# Side-chain swaps in a minibinder against Dictyostelium uL11m

A phenylalanine on one of the target's helices stands out at this site, with both helices of the 63-residue starting minibinder resting on it and several lysines nearby. The target is large ribosomal subunit protein uL11m from Dictyostelium discoideum.

Target sequence: MTYISKKQAAKKVIVREKPILVRLKLIIGAGTASMTPPLGPNLGQYGINSIEFFNDFNTETKELFETGLALRVILWINVMKAFYFELQMPKISNLLKEYYKVECEAAKGGNVYIEKERLLKDCFKIAILLCTFNKAEKQWEQIEKKYLRITVLEILGTCRSCKIYVKKAENE

Starting binder: MTYYKIRQKLVDHFDKVIEEVVEESPEDESLEDLVDKIIESADDFYDEVVQKMKEYEEEKEKN

Predicted starting complex, target first:
Amino acid sequence: MTYISKKQAAKKVIVREKPILVRLKLIIGAGTASMTPPLGPNLGQYGINSIEFFNDFNTETKELFETGLALRVILWINVMKAFYFELQMPKISNLLKEYYKVECEAAKGGNVYIEKERLLKDCFKIAILLCTFNKAEKQWEQIEKKYLRITVLEILGTCRSCKIYVKKAENE
Amino acid sequence: MTYYKIRQKLVDHFDKVIEEVVEESPEDESLEDLVDKIIESADDFYDEVVQKMKEYEEEKEKN
């Protein structure tokens, strides 16, 4: 799922009038873009106005997301060094590994067991984030309860693929 | 109110519904059945918050 703001969509029209020089795939925390490595040097080599990018990204993502949420960013730069960017949701597996980072590190690649209530809360939180992310295309039907259910079940399936299971109260 | 904060109200509501449904359900009930109960229990609040998110999007489009 891909999101583009009104400002970046307007810039896309102008940027696309000239040939695209490069497409960059970046991972940046919401509201945290700055000149610090590795982001600053990576952008500097392409000659774009990095300060403009940081300001646009930080302003737009602070309104939409919790600060620090790792977002996938697609940055499009044309031959005239003008740019626009799009956002993509993090992968479900990456979100789960971040939520259960301590448990995953303790398991050292083995099975991770999470309390039932906590697992359900985290799965619904991710599902709600995913269902409300694609609003830029006015696909409000995707946040109907029917699609929320489908999304939650998909996340539970991803948990099993990542070796994340329900801990039973009587099992230690 | 920002879009992120509107989404967080949904998350907070589901947290409470999940606590209640899990507590009231048999310990051997499947996760799929629990998901269905949780979504059913969240009915009216979910629709209200979705409407607020649509209103937020419409205001942004006027600008």
């Amino acid at each position: 799922m891909t999101y583009i703001s009104k400002k970046q969509a307007a810039k896309k029209v102008i940027v696309r009038e000239k040939p695209i020089l490069v497409r960059l795939k970046l991972i940046i925390g919401a509201g945290t873009a700055s000149m610090t490595p590795p982001l600053g040097p990576n952008l500097g080599q392409y000659g774009i106005n990095s300060i403009e990018f940081f300001n646009d990204f930080n302003t737009e993502t602070k309104e939409l997301f919790e600060t620090g949420l790792a977002l996938r960013v697609i940055l499009w730069i044309n031959v005239m060094k003008a740019f626009y960017f799009e956002l993509q949701m993090p992968k479900i597996s990456n979100l789960l590994k971040e939520y259960y980072k301590v448990e995953c590190e303790a398991a050292k690649g083995g099975n991770v067991y999470i309390e039932k209530e906590r697992l359900l809360k985290d799965c619904f939180k991710i599902a709600i984030l995913l269902c409300t992310f694609n609003k830029a295309e006015k696909q409000w039907e995707q946040i109907e309860k029917k699609y929320l259910r489908i999304t939650v079940l998909e996340i539970l399936g991803t948990c099993r693929s990542c070796k994340i299971y329900v801990k039973k109260a009587e099992n230690e | 109110m920002t879009y992120y904060k509107i989404r967080q109200k949904l998350v907070d509501h589901f947290d409470k519904v999940i606590e209640e449904v899990v507590e009231e359900s048999p310990e051997d009930e499947s996760l799929e059945d629990l998901v269905d109960k949780i979504i059913e229990s969240a009915d009216d609040f979910y629709d209200e918050v979705v409407q607020k998110m649509k209103e937020y999007e419409e205001e942004k489009e006027k600008n």

Every structure and binding effect here was predicted by a model, so none should be taken as an experimental result.

## Round 1: I to W at position 18

In the binder's first helix, I18 lay against target L120, K121 and that phenylalanine, F124. Predicted affinity after the swap: sharply reduced. W18 reached target K116 and E117 but left F124, and binder E19 lost its packing on E117 and K121. The ring was probably too bulky here.

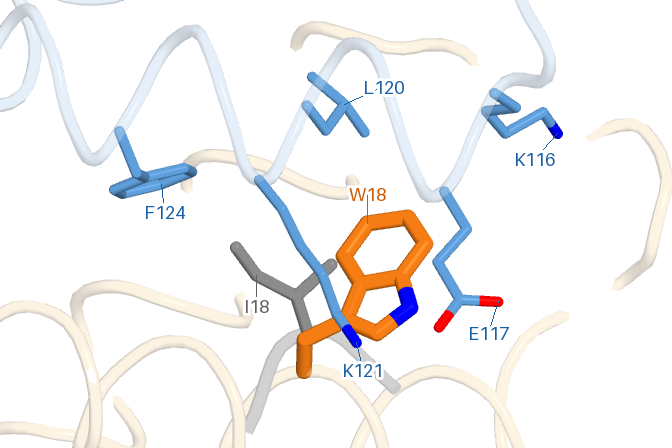
I to W at position 18, with the old side chain gray, the new one orange, and target K116, E117, L120, K121 and F124 blue. In every panel, a dashed line is a polar contact in that particular model; the description keeps to bonds found in a majority of the models.

## Round 2: Y to M at position 3, F to L at 14, Y to I at 46

Binder Y3 touched target L64, T132 and K135, F14 met F124, I128 and L148, and Y46 hydrogen-bonded to the I143 backbone. It seemed these swaps left modelled affinity about where it was. The smaller side chains touched less, but binder R7 and L10 gained target I143, perhaps compensating.

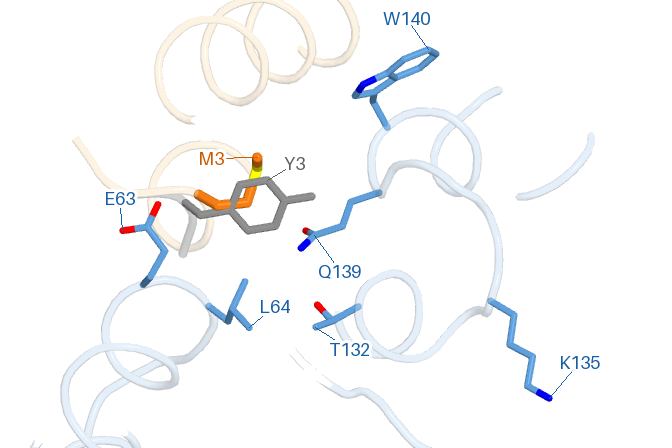
Y to M at position 3, with target E63, L64, T132 and K135.

## Round 3: Y to M at position 3, R to Q at 7, Y to I at 46, V to R at 50

Binder Y3 and Y46 bonded to the target backbone at T132 and I143, R7 bonded to T132 and the L64 backbone, and V50 touched I143. The call for this set: predicted binding was up, and all four swaps entered the baseline.

Q7 hydrogen-bonded to target T132 and Q139, and R50 to the W140 and I143 backbones. M3 met L64 and Q139, while I46 met I143 and L148. Polar anchoring to this target loop may have helped, though no swap was isolated.

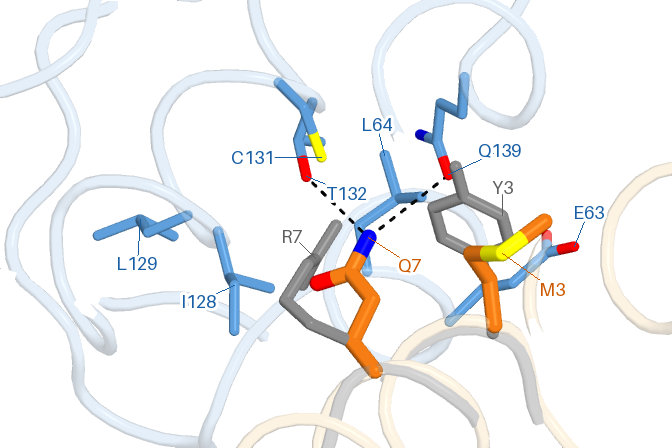
R to Q at position 7 and Y to M at 3, with target E63, L64, T132 and Q139.

## Round 4: F to L at position 14, E to V at 29, I to L at 39

Binder F14 and I39 both leaned on target F124 and L148, while E29, in the binder's loop, grazed K116. Computed affinity after these swaps: slightly improved, so all were kept. L14 held F124 and I128 but released L148, and V29 and L39 kept the old partners. The contacts offered no clear explanation.

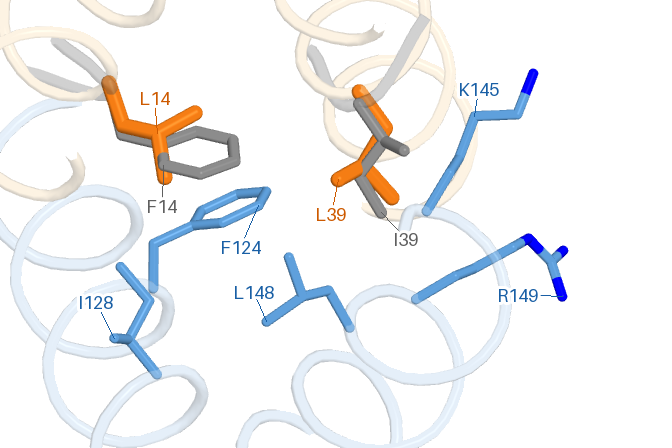
I to L at position 39 and F to L at 14, with target F124, I128 and L148.

## Round 5: Q to L at position 7, D to Y at 43, M to F at 53

Binder Q7 touched target I128 and T132, D43 salt-bridged K145, and M53 lay on W140 and I143. The trio appeared to leave predicted affinity lower. L7 traded T132 for I143, F53 added Q139, and Y43 touched K145 without pairing charges. Losing that bridge, or binder R50's bond to target W140, may have contributed.

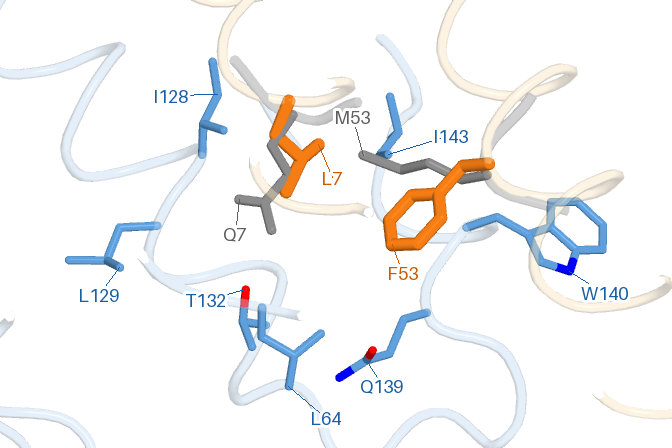
Q to L at position 7 and M to F at 53, with target I128, W140 and I143.

## Round 6: R to K at position 50

In the binder's second helix, R50 rested on target W140 and I143 and bonded to the W140 backbone. The call here: modelled binding was flat. K50 kept the packing and replaced the bond with a salt bridge to target E144, plausibly an even trade.

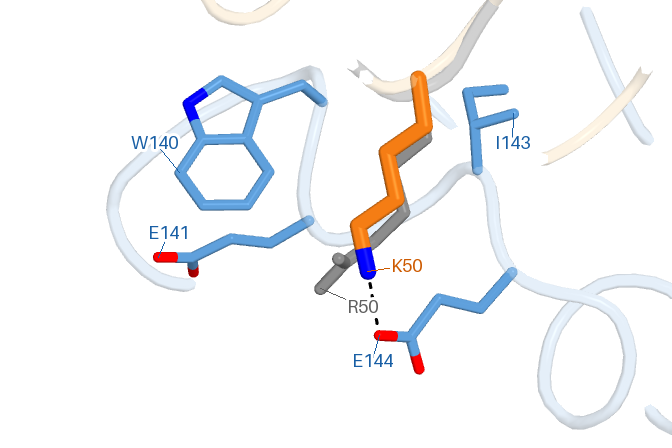
R to K at position 50, with target W140, I143 and E144.

## Round 7: Q to K at position 7, I to T at 18, E to D at 61

Binder Q7 met target I128 and T132, I18 covered L120, K121 and F124, and E61 paired with K138. Expected affinity after these swaps: essentially unchanged. K7 hydrogen-bonded to T132 and Q139, T18 lost F124, and D61 added a bridge to target K6. Small gains and losses may have cancelled.

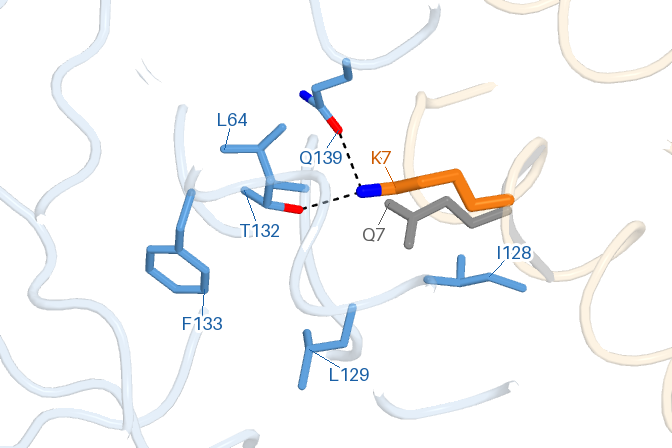
Q to K at position 7, with target I128, T132 and Q139.

## Round 8: K to M at position 52

Binder K52 had no lasting contact with the target. The swap seemed to leave computed affinity where it was. M52 found no steady partner either, which probably explained the indifference.

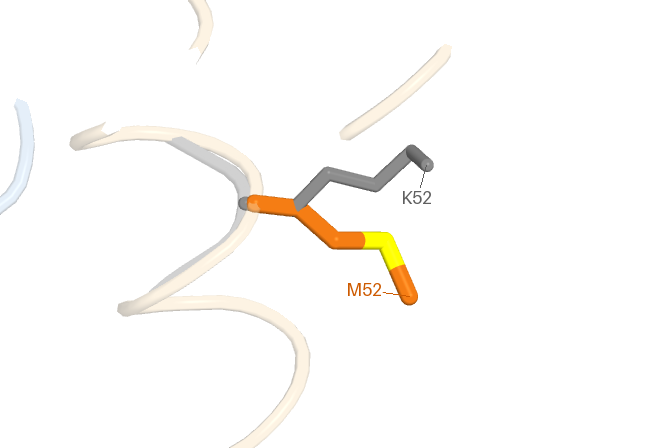
K to M at position 52, with no target residue near enough to draw.

## Round 9: I to D at position 18

Binder I18 still sat against target L120, K121 and F124. The call for aspartate: predicted binding was flat. D18 kept only K121, adding a hydrogen bond to its backbone. Read alongside threonine and tryptophan, this suggested that avoiding bulk mattered more here than staying hydrophobic.

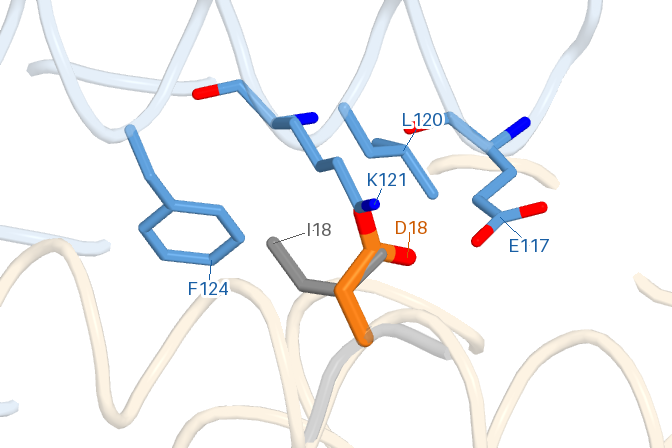
I to D at position 18, with target L120, K121 and F124.

## Round 10: D to Y at position 15

In the binder's first helix, D15 touched target K121 without forming a salt bridge. Modelled affinity after the swap: improved, and Y15 joined the baseline. It lay against both K121 and K125 of the target. Lysine has a long hydrocarbon stem, which likely suited a broad ring better than a short acid.

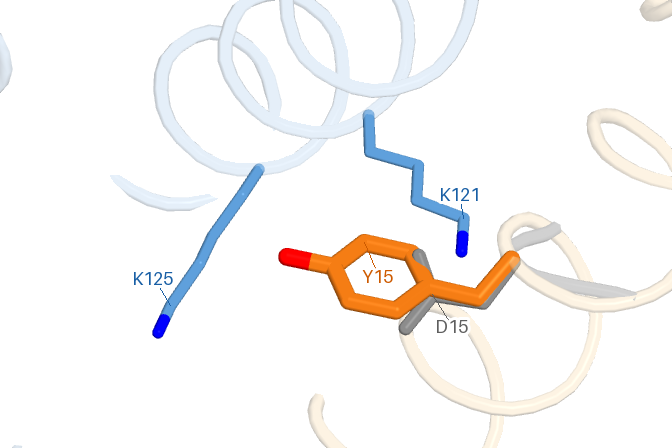
D to Y at position 15, with target K121 and K125.

## Round 11: R to W at position 50

Binder R50 contacted target I143 and W140, bonding to the latter's backbone. Tryptophan appeared to leave predicted affinity lower. W50 touched target C131 and I143 and bonded to the I143 backbone, but gave up W140. Since lysine had been tolerated, a flexible, positive side chain reaching W140 probably fitted better.

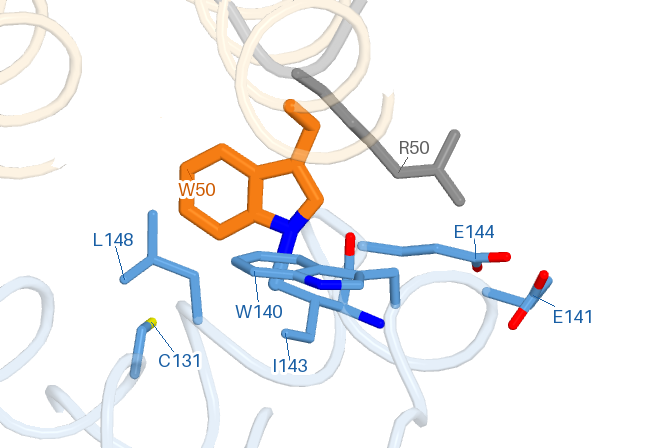
R to W at position 50, with target C131, W140 and I143.

## Round 12: E to L at position 57

Binder E57 rested on target W140 and hydrogen-bonded to it. The call for leucine: computed binding was flat. L57 only brushed W140, so the glutamate's contact had apparently added little.

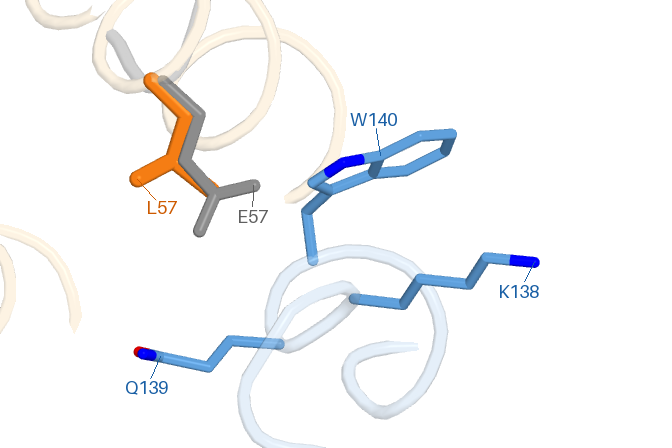
E to L at position 57, with target K138, Q139 and W140.

## Round 13: D to S at position 36

Binder D36 formed a salt bridge with target R149. Predicted affinity after the swap: about the same. S36 hydrogen-bonded to that arginine, suggesting a neutral polar partner was enough.

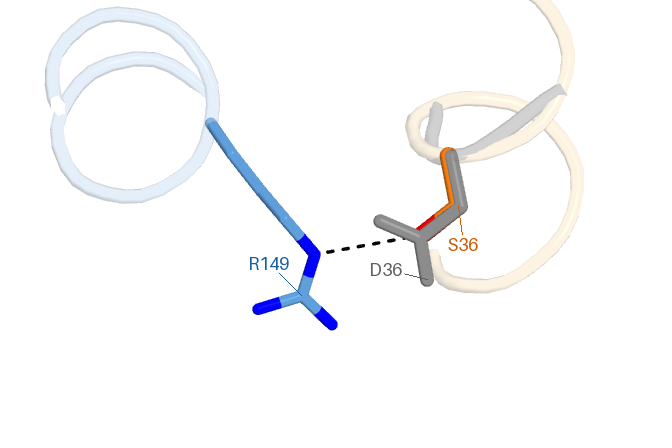
D to S at position 36, with target R149.

## Round 14: E to W at position 27, L to Q at 39, D to Y at 43

Binder E27 bonded through its backbone to target K116, L39 touched F124, K145 and R149, and D43 bridged to K145. Together, the swaps seemed to leave modelled affinity lower.

W27 kept its bond and Q39 added bonds to the K145 and R149 backbones, but Y43 had no stable contact. The lost bridge, or a polar amide beside F124, could have been responsible.

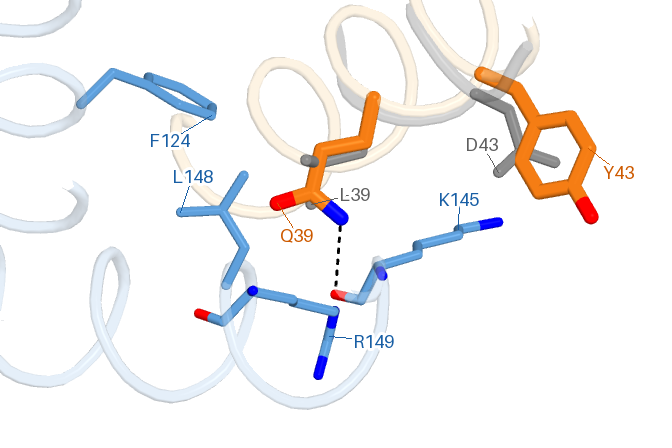
L to Q at position 39 and D to Y at 43, with target F124, K145 and R149.

## Round 15: L to K at position 10, E to G at 19, L to Y at 31

Binder L10 lay on target I128 and I143, E19 salt-bridged K121, and L31 nestled against L120, L156 and V166. The call for this set: predicted binding was far down.

K10 had no steady partner, G19 lost the bridge, and Y31 lost L120. A charge facing hydrophobic surface, a helix-loosening glycine and an oversized ring were all plausible causes that could not be separated.

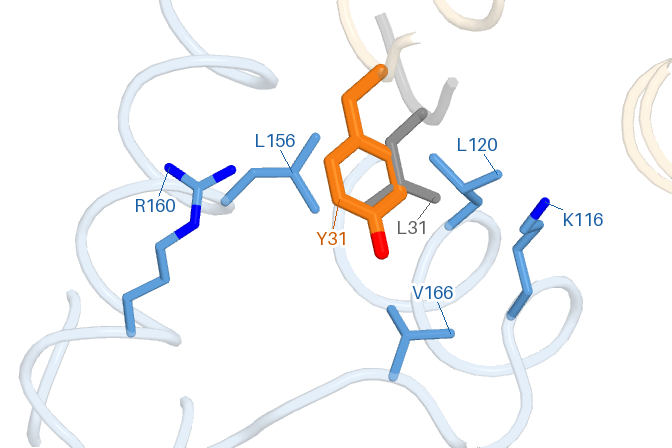
L to Y at position 31, with target L120, L156 and V166.

## The best design and what the predictions favored

The best design was the baseline set in round 10, which also carried the swaps from rounds 3 and 4. Its predicted binding was far better than the start's.

Final binder: MTMYKIQQKLVDHLYKVIEEVVEESPEDVSLEDLVDKILESADDFIDEVRQKMKEYEEEKEKN

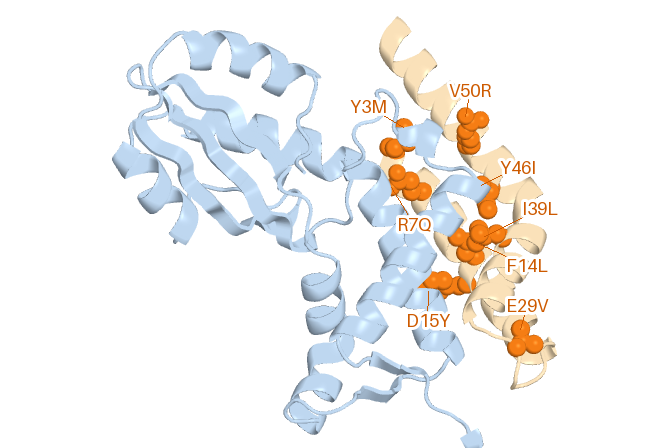
The final complex, with the target pale blue, the binder pale orange and side chains that differ from the start as orange spheres.

The favored interface had a hydrophobic middle: binder L14, V35, I38 and L39 on target F124, L10 and V11 on I128, I46 and M53 on I143, and L31 on L120, L156 and V166. The backbone of binder positions 3 and 4 held target E63.

Around that middle, the predictions favored tyrosine at binder position 15, against the target's lysines, and arginine or lysine at 50, beside target W140. Binder positions 36, 52 and 57 tolerated the swaps tried, and 18 accepted small polar residues.

The predictions disfavored tryptophan at 18 or 50. Less certainly, because those swaps came in groups, they also argued for keeping aliphatic side chains at 10, 31 and 39, and acids at 19 and 43 to pair with target K121 and K145.